# Nanobody mutants against a DUF2513 domain-containing protein

The target was a DUF2513 domain-containing protein from Ignavibacteriota.

Target sequence: MKRDYDLIRFILIDVEADVDEWSDAVNQQAKAEYDVINGHVELLVDHGELKYPTDNKGQYDVLIDGTWIPSLCKLTMEGHDLLGNIRNPSIFKKIKQKVENIGGQVSLEIFKTVAAETFKSAVGIS

Starting nanobody, numbered sequentially along the chain: QVQLQESGGGLVQAGGSLRLSCAVSGITVSNYVMYWYRQAPGKQRELVAIIYKKGIIKYADSAKGRFTISRDNTKNTVYLQMDNLKPEDTAVYYCNALDPDGAYWGQGTQVTVSS

All structures and binding outcomes here are computed predictions, with no experimental measurements behind them.

## CDR2 and the target's acidic loop

The first mutant carried Lys53→Asn in the binder's CDR2. The lysine formed a salt bridge with target Asp18, hydrogen-bonded through its own backbone to Asp20, and lay against Ser71, bonding to that residue's backbone. The predicted effect of the mutation was much weaker binding. No reliable pose emerged, presumably because asparagine lacks both the charge and the reach to link Asp18 with Ser71.

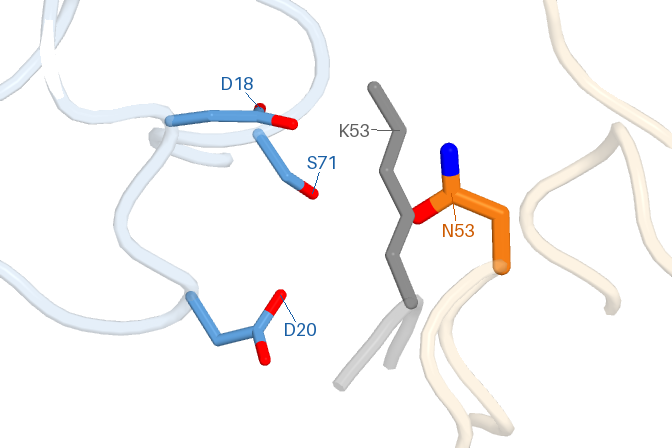
Binder Lys53→Asn near target Asp18, Asp20 and Ser71, with the old side chain in gray, the new one in orange and target residues in blue. Each close-up shows one of several predicted models, with close polar atoms joined by dashes; some don't hold up in repeat predictions, and the text doesn't count them.

Next came Lys53→Asn + Gly102→Ser, adding a change at a CDR3 glycine that only grazed target Pro53. Carrying both, the binder was predicted to attach far less firmly, again without a dependable pose. Losing the lysine could account for this, so the serine's own effect remained unknown.

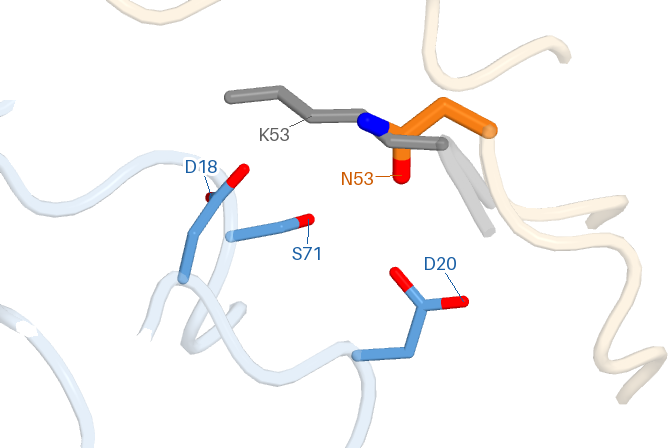
Lys53→Asn in the double mutant, with target Asp18, Asp20 and Ser71.

## Around the target's Leu72

Asp99→Met changed a CDR3 residue that brushed target Pro53 and Leu72. It was a predicted impairment, and a large one. The mutant could not be placed with confidence, and such faint original contacts do not explain why. Perhaps a small polar residue here helps shape the loop.

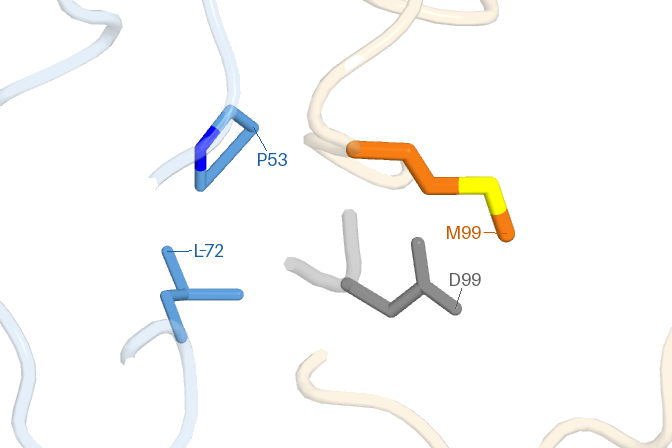
Asp99→Met, laid onto the earlier design's pose, with target Pro53 and Leu72.

Val33→Ile added one carbon to a CDR1 side chain that rested on target Leu72. Applied to the current lead, still the starting design, it was predicted to disfavor binding strongly. No convincing pose was found. Both residues are hydrophobic and β-branched, which suggests a problem of space.

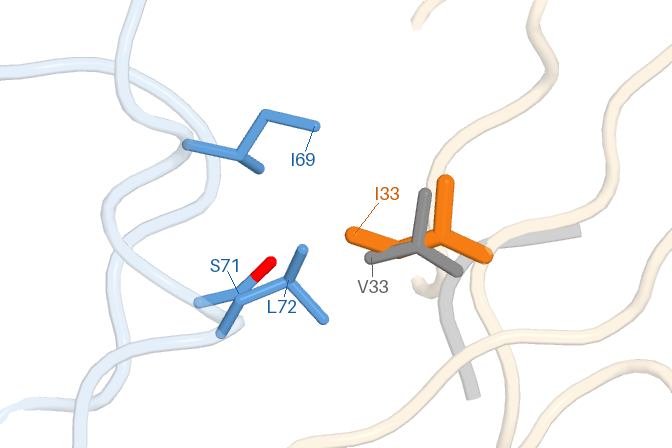
Val33→Ile beside target Ile69, Ser71 and Leu72.

Tyr52→Arg + Leu98→Asn replaced a CDR2 ring lying against target Asp20 and Ile69 and a CDR3 leucine touching Leu72. Relative to the current lead, the pair greatly weakened the modelled association and left the pose uncertain. Two packing side chains had become much more polar at once, and neither mutation could be singled out.

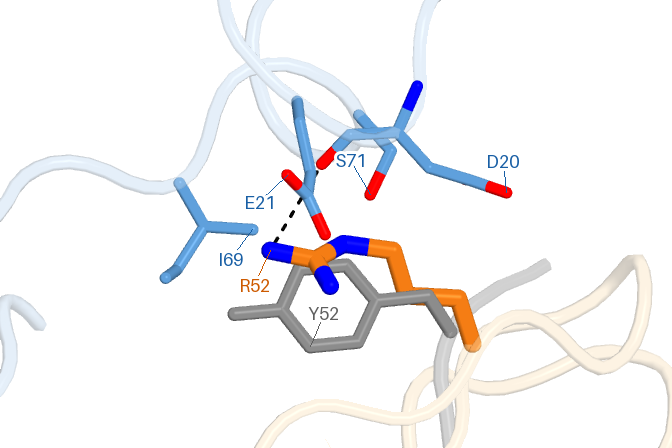
Tyr52→Arg with target Asp20, Glu21, Ile69 and Ser71.

Tyr35→Phe + Asp99→Asn removed a hydroxyl from a CDR1 residue with no steady target contact, and the charge from the aspartate beside target Pro53 and Leu72. With both made, recognition of the target was expected to improve, and this mutant became the current lead. Neither position changed its contacts, but the pose shifted: binder Lys58 gained a salt bridge to target Asp65, while binder Ile50 left target Leu63. Shedding a negative charge may suit this acidic surface, though the two mutations could not be separated.

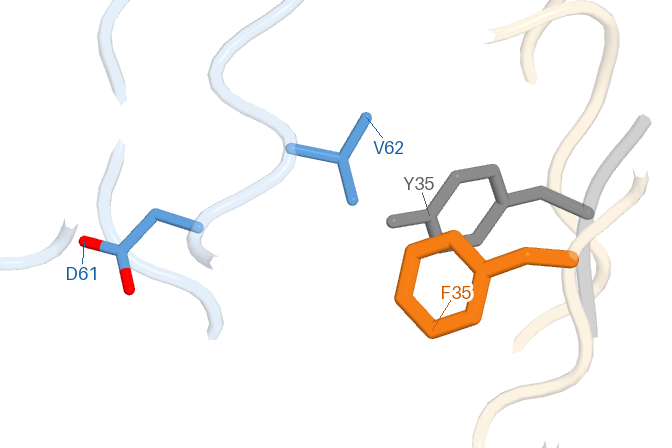
Tyr35→Phe with target Asp61 and Val62.

Val33→Ala trimmed the binder valine that sat on target Leu72. Its computed effect was a steep drop in binding, and no trustworthy pose remained. Alanine probably left too little surface to cover the leucine. With isoleucine also faring badly, the position seemed to need a closely matched size.

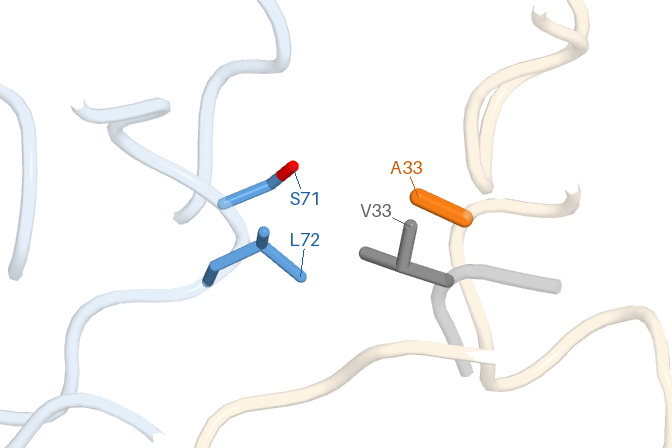
Val33→Ala beside target Ser71 and Leu72.

## The CDR2 and CDR3 contact patches

Tyr52→Gln + Ile56→Ala shrank two CDR2 residues. The tyrosine lay against target Asp20 and Ile69, while the isoleucine touched Asp20 and Glu21 and made a backbone hydrogen bond to Asp20. Carrying this pair, the binder was predicted to attach more firmly, and both mutations were kept.

Gln52 stayed against Asp20, gave up Ile69 and gained a hydrogen bond to target Ser71, while Ala56 preserved the isoleucine's contacts. The gain came although binder Lys58 lost its salt bridges to target Glu21 and Asp65, and binder Pro100 lost a contact with target Cys73. The new hydrogen bond is a plausible contributor, but the credit belongs to the pair.

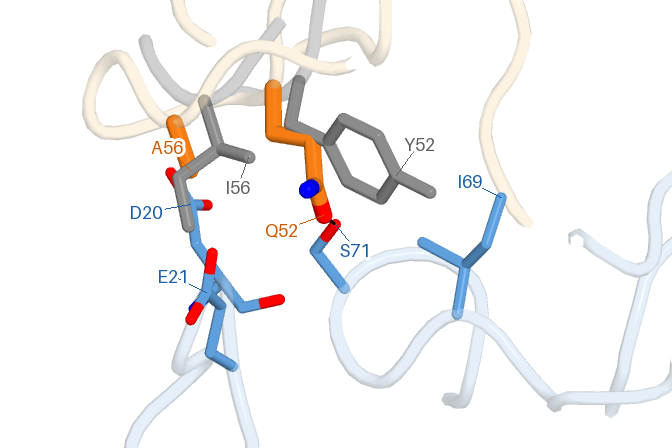
Tyr52→Gln + Ile56→Ala with target Asp20, Glu21, Ile69 and Ser71.

Gln52→Arg + Asn99→Trp replaced the glutamine that touched target Asp20 and bonded to Ser71, along with the asparagine skimming Pro53 and Leu72. The combination was a predicted impairment of considerable size. Arg52 lay against Asp20 and Ile69 with neither a salt bridge nor the Ser71 bond, and Trp99 only grazed Pro53. Binder Lys58 regained target Asp65, but binder Pro100 came off Leu72. Either the missing bond or a CDR3 displaced by tryptophan might have been responsible.

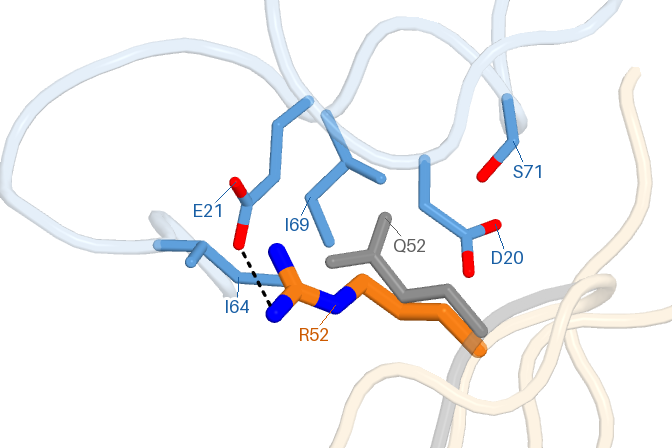
Gln52→Arg with target Asp20, Glu21, Ile64, Ile69 and Ser71.

Leu98→Thr altered a CDR3 leucine that by now touched target Pro53, Asp61 and Leu72. Applied to the current lead, it was predicted to favor binding, and it was carried forward. Threonine held on to Pro53 and Leu72 but no longer reached Asp61. A smaller, partly polar side chain may fit better where hydrophobic residues border a carboxylate.

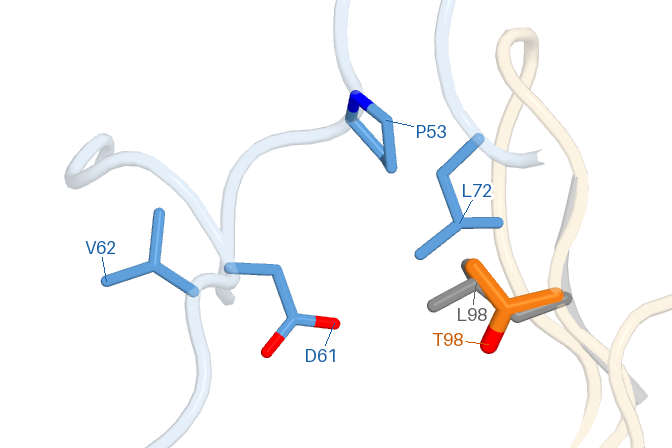
Leu98→Thr with target Pro53, Asp61, Val62 and Leu72.

## CDR1 and the neighboring loops

Val33→Glu + Lys54→Pro changed the binder valine on target Leu72 and a CDR2 lysine. That lysine bonded to the backbone of target Ala17 and Asp18, and held Asp20 through packing and its own backbone. Relative to the current lead, the pair sharply weakened the computed association, leaving no credible pose. Either mutation could have sufficed: glutamate would put a charge against a leucine, and proline has neither a side-chain amine nor a backbone NH to donate hydrogen bonds.

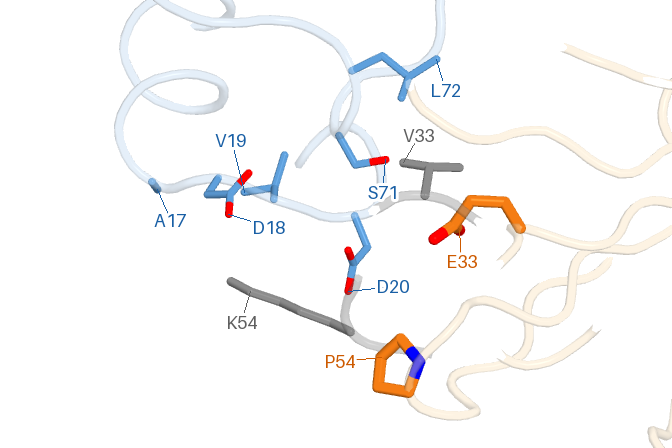
Lys54→Pro + Val33→Glu with target Ala17, Asp18, Val19, Asp20, Ser71 and Leu72.

Val33→Ile + Phe35→Tyr enlarged the valine on target Leu72 and restored the hydroxyl at binder position 35, whose ring had by then settled against target Ile69. With these made, recognition was expected to deteriorate markedly. Ile33 spread across Ile69, Ser71 and Leu72, Tyr35 only brushed Ile69 and Leu72, and binder Thr98 lost target Pro53. The isoleucine may have wedged its neighbors away, though the tyrosine's share is unknown.

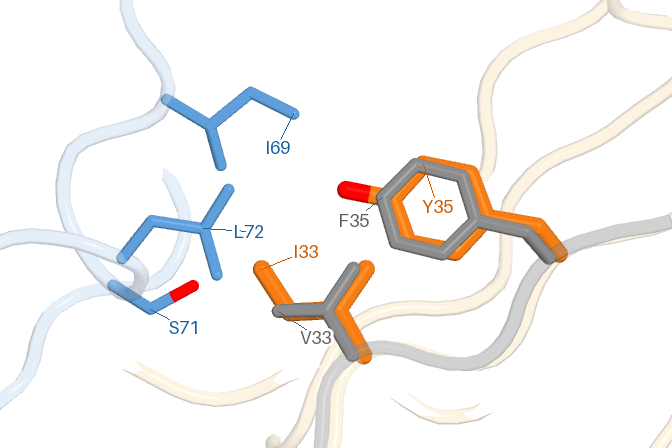
Val33→Ile + Phe35→Tyr with target Ile69, Ser71 and Leu72.

Gln52→Ser + Lys53→Asn shortened two CDR2 residues that both contacted target Asp20 and bonded to Ser71, the lysine also pairing with Asp18. The predicted effect was far weaker binding, and the pose could not be established. This matched the other Asn53 mutants, so it said little about serine itself.

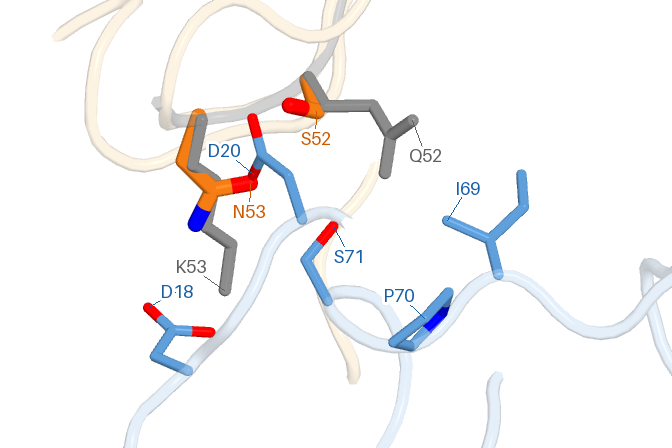
Lys53→Asn + Gln52→Ser, laid onto the earlier design's pose, with target Asp18, Asp20, Ile69, Pro70 and Ser71.

Val33→Ile + Lys58→Leu combined a change at the valine on target Leu72 with one at a CDR2 lysine now only skimming Leu63. Carrying them, the binder was predicted to attach much less firmly. Ile33 touched Ser71 as well as Leu72, and Leu58 found no lasting contact. Crowding at position 33 would fit all the Ile33 mutants, although losing a positive charge may also have mattered.

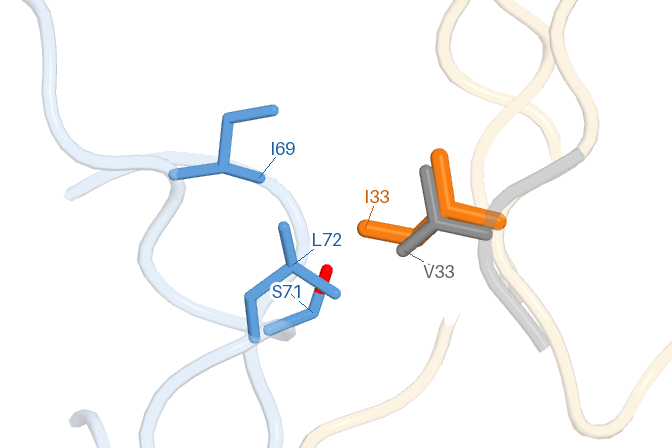
Val33→Ile in the mutant also carrying Lys58→Leu, with target Ile69, Ser71 and Leu72.

Thr98→Ile swapped the hydroxyl of the CDR3 threonine, which lay against target Pro53 and Leu72, for an ethyl group. The computed result was an impairment, and a severe one. Ile98 kept both contacts and binder Ile50 gained one with target Ile64, so the contacts do not explain the loss. Since threonine also outperformed leucine, its small size or its hydroxyl probably mattered.

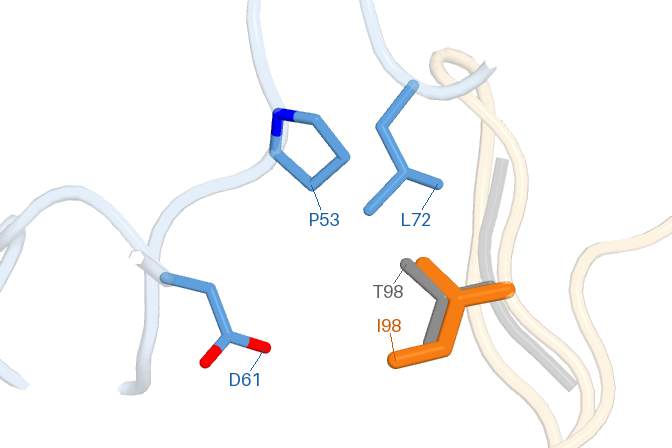
Thr98→Ile with target Pro53, Asp61 and Leu72.

## What this target wants from a binder

The best design carried Tyr35→Phe + Tyr52→Gln + Ile56→Ala + Leu98→Thr + Asp99→Asn. It was predicted to bind far better than the starting nanobody, with a confidently modelled interface.

Its sequence: QVQLQESGGGLVQAGGSLRLSCAVSGITVSNYVMFWYRQAPGKQRELVAIIQKKGAIKYADSAKGRFTISRDNTKNTVYLQMDNLKPEDTAVYYCNATNPDGAYWGQGTQVTVSS

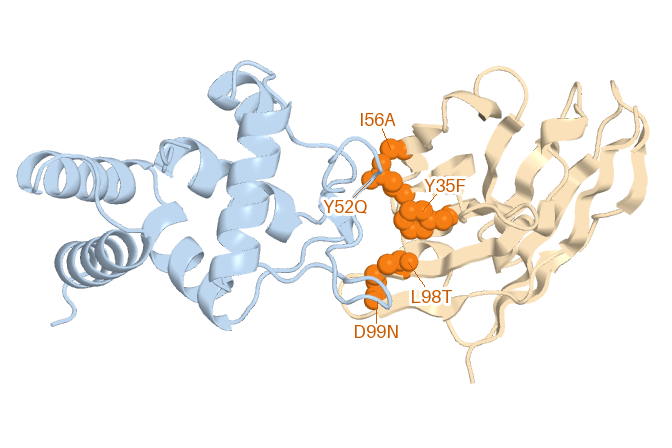
The whole final complex, with the target in pale blue, the binder in pale orange and side chains that differ from the start as orange spheres.

At the target's acidic loop, the predictions favor a CDR2 that offers backbone hydrogen bonds to Asp20 from binder positions 53 to 56. Binder Lys53 supplies the length and charge to span target Asp18 and Ser71, and binder Lys54 bonds to the backbone of Ala17 and Asp18. A neutral glutamine at 52, bonding to target Ser71, was favored together with alanine at 56.

Around target Leu72, the predictions favor compact side chains: valine at binder position 33 and threonine at 98, with Pro100 alongside. Phenylalanine at 35 and asparagine at 99 were favored as a pair. In the best model, binder Phe35 and Ile50 covered target Ile69 and Leu63 respectively, and binder Asp101 formed salt bridges with target Lys51 and Lys74, though positions 50, 100 and 101 were never varied. The salt bridges of binder Lys58 appeared dispensable.

The predictions argue against asparagine at binder position 53, isoleucine or alanine at 33, isoleucine at 98 and methionine at 99. Arginine at 52, tryptophan at 99, glutamate at 33 and proline at 54 appeared only in unfavorable double mutants, so they are suspect without being individually ruled out. Around Leu72, a close fit seemed to matter more than extra hydrophobic bulk.